# Substitutions in a minibinder against lipid A deacylase PagL

The target was lipid A deacylase PagL.

Target sequence: MKKLLPLAVLAALSSVHVASAQAADVSAAVGATGQSGMTYRLGLSWDWDKSWWQTSTGRLTGYWDAGYTYWEGGDEGAGKHSLSFAPVFVYEFAGDSIKPFIEAGIGVAAFSGTRVGDQNLGSSLNFEDRIGAGLKFANGQSVGVRAIHYSNAGLKQPNDGIESYSLFYKIPI

Starting binder sequence: ETIAEAFMRIFKKQQKVFRKKLKKELKKLKEEEKKTGSKAVKEMIQFVEQALTDPELFFLMSLPYTLFYIEFYLN

Structure prediction before any mutation:
């Protein structure tokens, strides 16, 4: 059980070529935890080159997301770092110059310690669950809001979990 | 059993479960289409058929389905 998280990371990485290599996007996000600590994220994303469910309303697509997050220190000690990786599904609504979207994904994250902000995660390896919404512009840039939850799913105790609620901006490179 | 073998065993099982769920949902949608003739239901049928027949879509949907199972059902 405890060893499945590193394997999930390896399986996700090995499946990148199935979704095909794409031009990368870079993103930045500023957010807060549920305990009001600051979070700062830098991300690299690779859009999948296929879409499905194409109708007059919109289409389903997605991206691979790799993220680095700095977590402001709190009651549990100094600031911490995390690396995360996830497949993210995106439903992109139709639009001429501005396309609204929603997203959801489940992935994995490795933290530099188990005590992050005001929370005790119990494990440096955690699941990453995300939802978000935003706007994509004609030039390929996008802005949005995102809620991300990390927890070890009760595989270790304590499992306080931690969230990042953020505003993000993404630019093709 | 290695970690890789364990994940693949769980993943293969969850792919079977997911395929079964998609087939069940497709049956419900086809019955609903017969009753209503809804364009929205027809479009959903086409999407579910894509999920069952397009290997890339099936794989991409199965991965978070399996991770969700590991996260929420194995503890």
């Amino acid at each position: 059980m405890k060893k499945l998280l590193p394997l999930a990371v390896l399986a996700a990485l090995s499946s990148v070529h199935v979704a095909s290599a794409q031009a990368a996007d870079v993103s930045a996000a500023v957010g807060a935890t549920g305990q009001s600590g600051m979070t700062y994220r830098l991300g690299l994303s690779w859009d999948w080159d296929k879409s499905w469910w194409q109708t007059s309303t919109g289409r389903l697509t997605g991206y691979w997301d790799a993220g680095y997050t700095y977590w402001e220190g709190g009651d549990e000690g100094a600031g911490k770092h995390s690396l995360s990786f996830a497949p993210v599904f995106v439903y992109e609504f139709a639009g001429d110059s501005i396309k609204p979207f929603i997203e959801a994904g489940i992935g994995v994250a490795a933290f530099s310690g188990t005590r992050v902000g005001d929370q005790n995660l119990g494990s440096s390896l955690n699941f990453e669950d995300r939802i978000g919404a935003g706007l994509k512009f004609a030039n390929g840039q996008s802005v949005g809001v995102r809620a991300i939850h990390y927890s070890n799913a009760g595989l270790k105790q304590p499992n306080d979990g931690i969230e990042s609620y953020s505003l993000f901006y993404k630019i093709p490179i | 059993e290695t970690i890789a073998e364990a994940f693949m065993r769980i993943f293969k099982k969850q792919q079977k479960v997911f395929r079964k769920k998609l087939k069940k949902e497709l049956k419900k949608l086809k019955e609903e289409e017969k009753k209503t003739g809804s364009k929205a239901v027809k479009e959903m049928i086409q999407f579910v058929e894509q999920a069952l027949t397009d290997p890339e879509l099936f794989f991409l949907m199965s991965l978070p389905y399996t991770l969700f199972y590991i996260e929420f059902y194995l503890n």

Every structure here was computed, and every statement about binding was inferred from those models rather than measured.

## Q to F at position 50

The candidate with Q to F at binder position 50 was predicted to bind far worse than the starting design, which remained the parent. Q50, in helix 2, had hydrogen-bonded to the backbone of target W53. A phenyl ring cannot make that bond, which may explain why no reliable pose emerged.

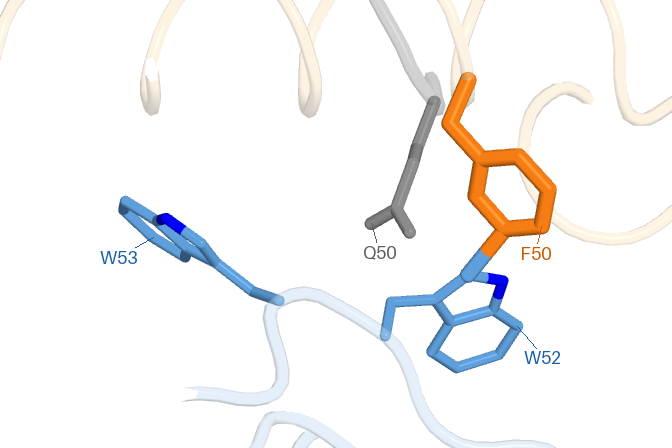
Q to F at position 50, with the old side chain in gray, the new one in orange, and target W52 and W53 in blue. The close-ups each come from a single predicted structure, whose polar contacts are dashed; a bond that most other predictions lack is treated as absent in the text.

## M to V at position 44 and E to L at position 71

Predicted affinity was lower with M to V at position 44 and E to L at position 71. In the parent, M44 in helix 2 lay against target W53, while E71 in helix 3 touched target F127 and A153 near the like-charged D129. The candidate could not be placed with confidence, and neither substitution could be blamed individually.

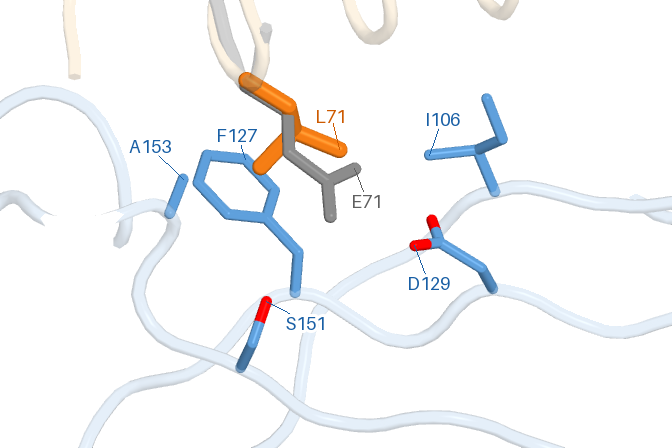
E to L at position 71, overlaid on the parent's pose, with target F127, D129 and A153.

## M to E at position 61

Changing M to E at position 61 was expected to reduce affinity sharply. M61 in helix 3 had rested on target F89, and the candidate had no dependable pose. A carboxylate is costly to strip of water and was probably a poor partner for that aromatic surface.

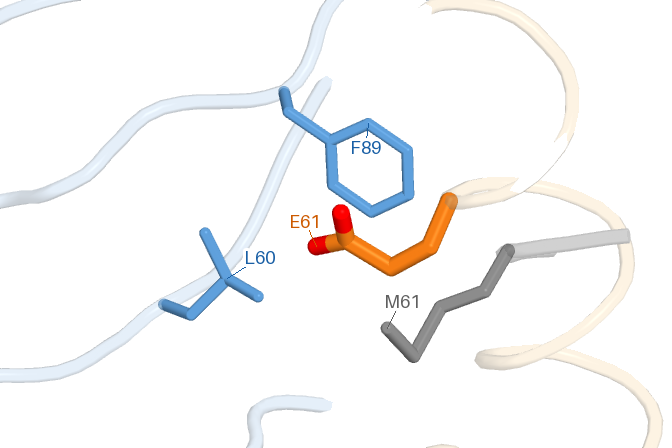
M to E at position 61, with target L60 and F89.

## Q to M at position 46

With Q to M at position 46, predicted affinity was much higher, and this candidate became the parent. Q46 in helix 2 had made no consistent target contact, whereas M46 packed against target W53. Binder E43 also gained a backbone hydrogen bond to that tryptophan, while binder F47 lost contact with target W52. The flexible, nonpolar methionine plausibly helped by covering more of the W53 indole.

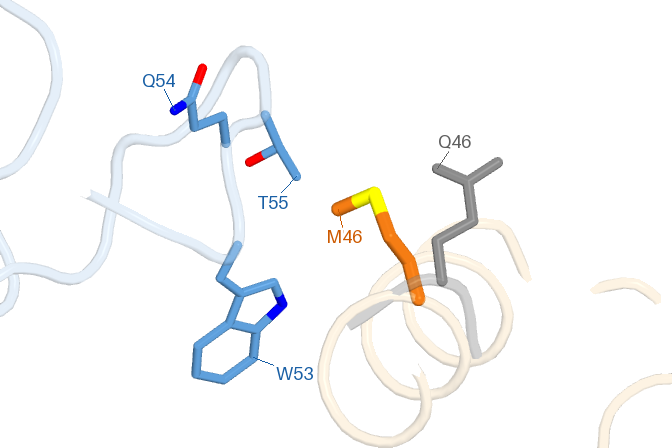
Q to M at position 46, with target W53, Q54 and T55.

## L to T at position 57

Substituting L to T at position 57 left predicted affinity essentially unchanged, so the parent was kept. T57 in helix 3 preserved the leucine's contact with target W52 and added a hydrogen bond to it. Binder F47, F59 and P64 gained contacts with target W52, W64 and F89, respectively. However, target W53 lost its packing with binder M46 and its hydrogen bonds with binder E43 and Q50. The gains and losses appeared to cancel.

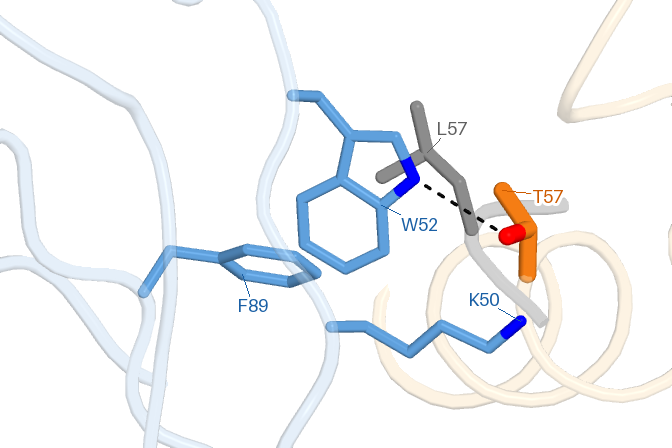
L to T at position 57, with target K50, W52 and F89.

## F to N at position 47

The candidate carrying F to N at position 47 was predicted to bind worse. F47 in helix 2 had touched target W53 and L60, and N47 kept only W53, adding a backbone hydrogen bond to it. The pose shifted: binder E43 lost its contacts with target W53 and T55, and binder M44 left W53. A small polar amide seemed less able to seat the helix on this hydrophobic patch.

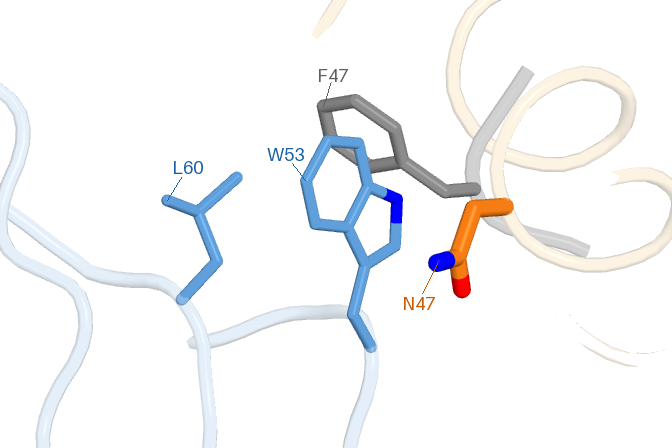
F to N at position 47, with target W53 and L60.

## F to L at position 47

F to L at position 47 was expected to enhance affinity and was carried into the new parent. L47 retained target W53 and gave up target L60, while binder M46 reached target T55 and binder L57 reached target F89. Since asparagine had also lost target L60, that contact did not separate the outcomes. A smaller side chain that was still hydrophobic may have let its neighbors settle closer.

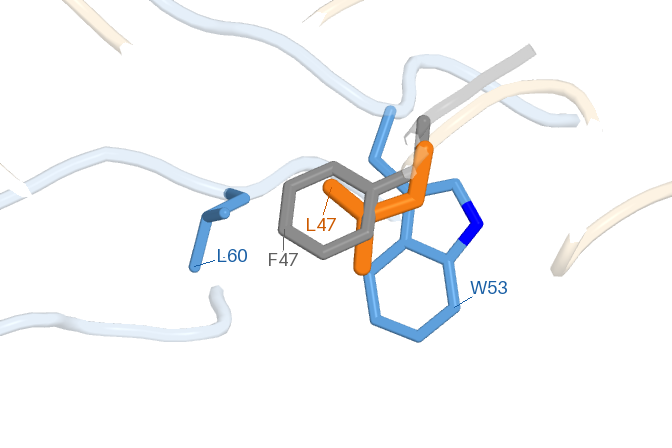
F to L at position 47, with target W53 and L60.

## L to W at position 57

Predicted affinity was far lower after substituting L to W at position 57. L57 had contacted both target W52 and F89, and no trustworthy pose was obtained with tryptophan. Because the smaller threonine had been tolerated in an earlier parent, crowding by the indole was a likely cause.

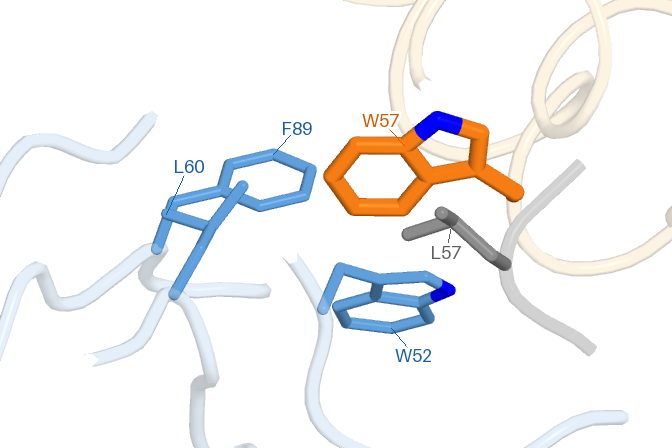
L to W at position 57, with target W52, L60 and F89.

## D to I at position 54 and E to R at position 71

Combining D to I at position 54 with E to R at position 71 gave a candidate predicted to bind far worse. D54, in the loop between helices 2 and 3, had formed a salt bridge with target K50 and a hydrogen bond with target W52. An isoleucine side chain can supply neither. Binder R71 could in principle have paired with target D129, but the pose was too uncertain to tell, and the two effects were not separated.

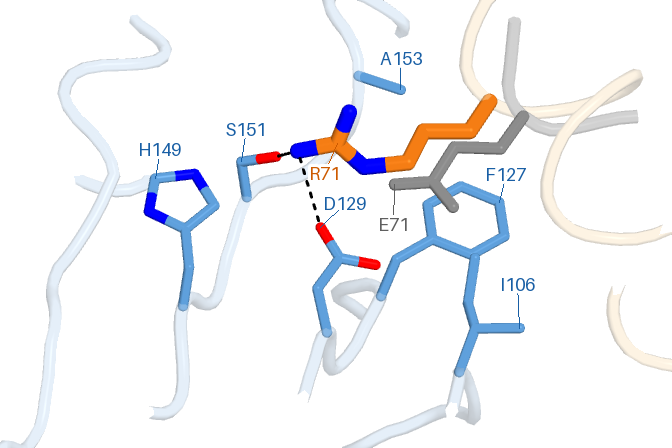
E to R at position 71, with target F127, D129, H149 and A153.

## A to I at position 51

A to I at position 51 was expected to reduce affinity. Neither side chain at this helix 2 position made a persistent contact with the target, so the contacts did not explain the result.

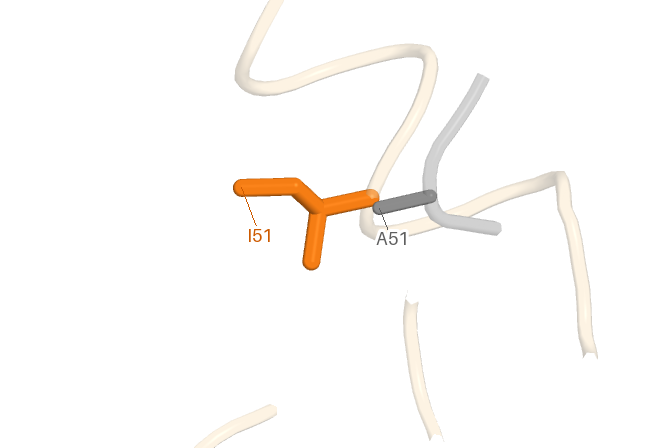
A to I at position 51, with no target residue near enough to be drawn.

## M to Q at position 46 and L to Y at position 60

Together, M to Q at position 46 and L to Y at position 60 lowered predicted affinity. Binder Q46 still touched target W53 but lost the methionine's contact with T55. Binder Y60, in helix 3, met the same aromatic residues as leucine had: target W48, W52, W64 and F89. The earlier single substitution at position 46 made the loss of methionine a reasonable suspect, although the tyrosine's own effect remained unknown.

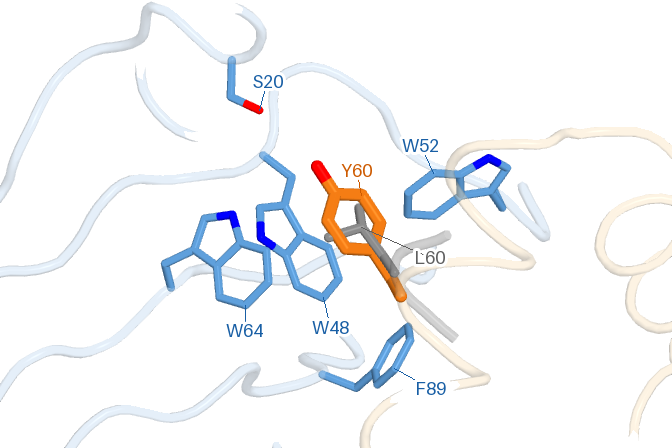
L to Y at binder position 60, with target W48, W52, W64 and F89.

## L to Q at position 63

The binder was predicted to bind much worse with L to Q at position 63. L63 in helix 3 had packed against target L13, W64 and P87, whereas Q63 only grazed target A11, A12 and S15. Binder L57 also lost target F89. In helix 1, binder I3 gained contacts with target K3 and L7, and binder F7 with target L7, but these apparently could not replace the hydrophobic packing around target W64.

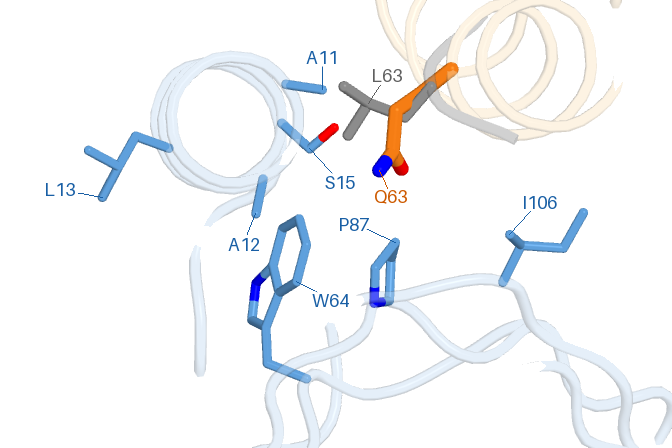
L to Q at position 63, with target A11, A12, L13, S15, W64 and P87.

## Q to E at position 50 and P to S at position 64

Predicted affinity was higher with Q to E at position 50 and P to S at position 64, and both passed into the new parent. E50 kept the hydrogen bond to the backbone of target W53 and added packing against W52. P64 had rested on target F89 and I106, while S64 only brushed those residues and P87. Binder L57 lost target F89, and binder L60 lost target W52. The benefit may have come from the added contact or from removing a proline within helix 3, but neither substitution was tested alone.

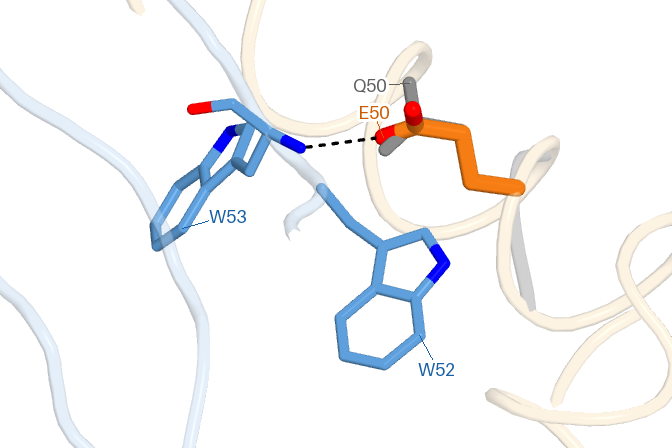
Q to E at position 50, with target W52 and W53.

## D to Y at position 54

D to Y at position 54 was expected to reduce affinity greatly, and it left the binder without a convincing pose. Tyrosine is neutral and much larger than aspartate, so it probably could not reproduce the paired interactions with target K50 and W52.

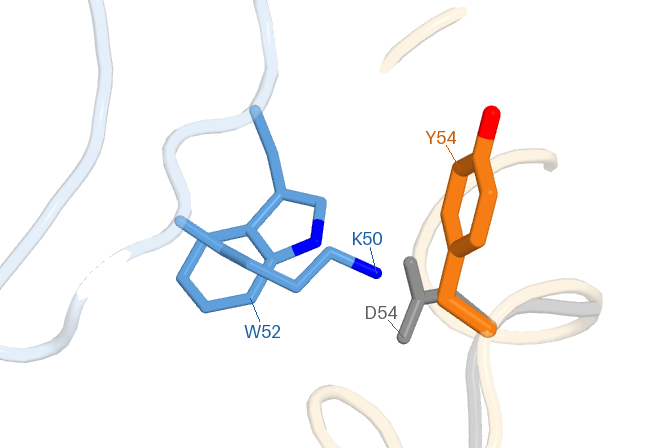
D to Y at position 54, overlaid on the parent's pose, with target K50 and W52.

## E to Q at position 71

The candidate with E to Q at position 71 was predicted to bind about as well as the parent and was not carried forward. Q71 stayed against target F127 and A153 and replaced the like-charge approach to target D129 with a hydrogen bond. Binder D54 also gained packing against target W52. The contacts looked more favorable and did not account for the flat outcome.

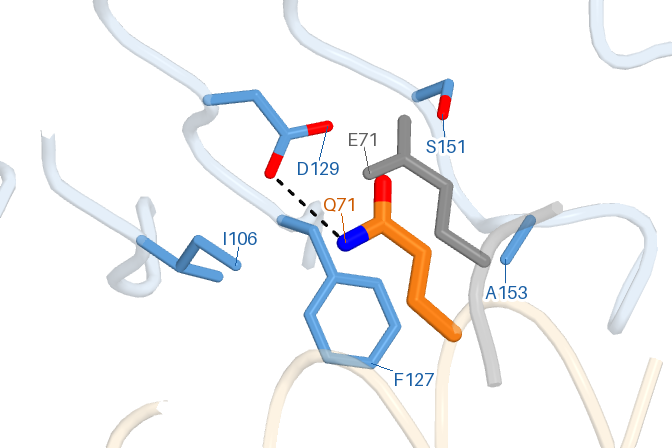
E to Q at position 71, with target F127, D129 and A153.

## E to D at position 50 and F to L at position 68

Pairing E to D at position 50 with F to L at position 68 gave lower predicted affinity. D50 retained both the contact with target W52 and the hydrogen bond to the W53 backbone. L68 in helix 3 still touched target I106, and binder D54 gained packing against target W52. Both new side chains were smaller and may have fitted less snugly, but their unchanged partners offered no clear explanation.

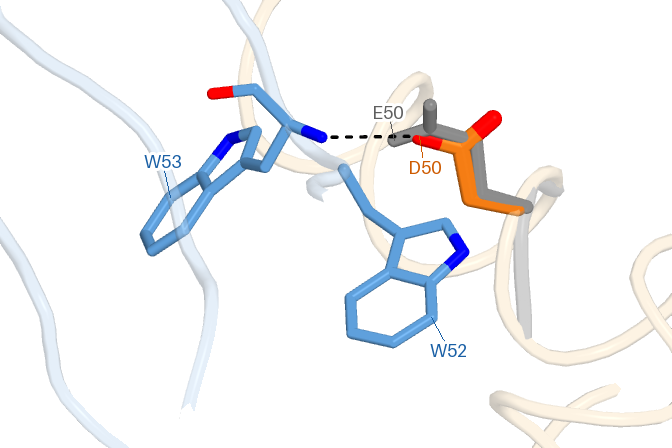
E to D at position 50, with the parent overlaid on the candidate's pose beside target W52 and W53.

## D to T at position 54

With D to T at position 54, the binder was predicted to bind far worse, and its placement was unreliable. Threonine is small and can hydrogen-bond, but it cannot form the aspartate's salt bridge with target K50. This suggested that polarity alone was insufficient here.

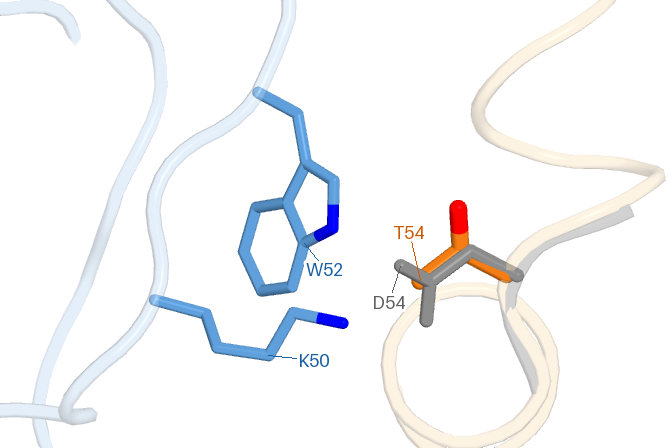
D to T at position 54, overlaid on the parent's pose, with target K50 and W52.

## D to F at position 54

Much lower predicted affinity followed from D to F at position 54, again without a credible pose. Phenylalanine offered neither a charge for target K50 nor a hydrogen-bonding group for target W52. Every replacement tried here had removed the carboxylate, the simplest explanation for their shared outcome.

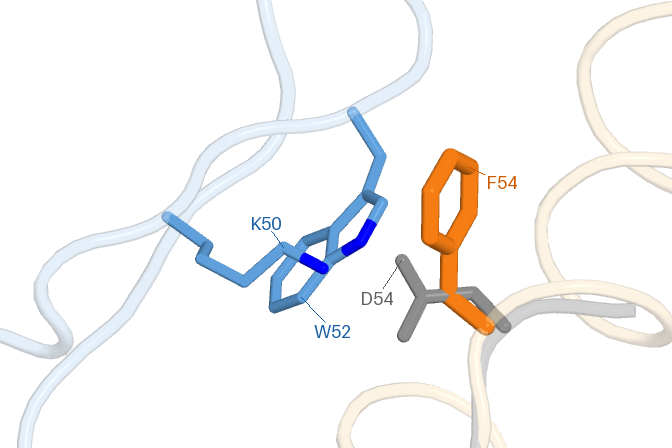
D to F at position 54, overlaid on the parent's pose, with target K50 and W52.

## The best design and what the predictions favored

Best binder sequence: ETIAEAFMRIFKKQQKVFRKKLKKELKKLKEEEKKTGSKAVKEMIMLVEEALTDPELFFLMSLSYTLFYIEFYLN

This design was predicted to bind far better than the starting one, with a confidently modelled interface. It carried Q to M at position 46, F to L at position 47, Q to E at position 50 and P to S at position 64.

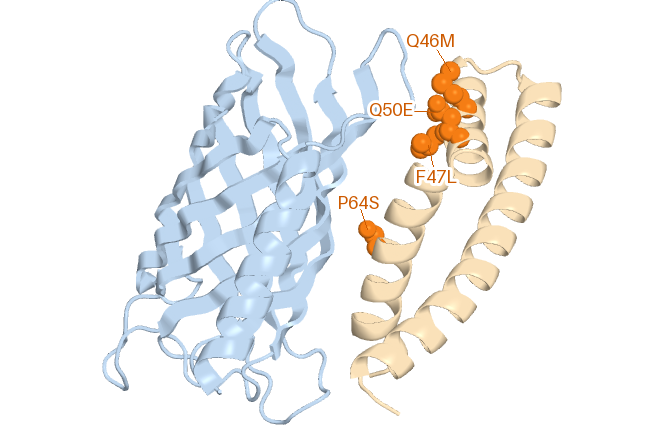
The whole final complex, with the target in pale blue, the binder in pale orange and side chains that differ from the start as orange spheres.

Along binder helix 2, the predictions favored nonpolar side chains around target W53: methionine at position 46, and leucine over phenylalanine or asparagine at 47. At position 50 they favored a side chain able to hydrogen-bond to the target backbone, with glutamate best when accompanied by serine at 64. In the binder loop, they strongly favored aspartate at 54, linking target K50 and W52.

Along helix 3, they favored hydrophobic M61 and L63 against target F89 and W64, and a modestly sized leucine or threonine at 57. Binder L60, L67, F68 and I70 extended this nonpolar face across target W48, W64, F89, I106 and F127, though none was varied alone. Position 71 accepted glutamate or glutamine about equally.

The changes to avoid, by these predictions, were removing the carboxylate at binder position 54, placing a large aromatic ring at 50 or 57, enlarging A51 to isoleucine, and putting polar or charged side chains at 47, 61 or 63.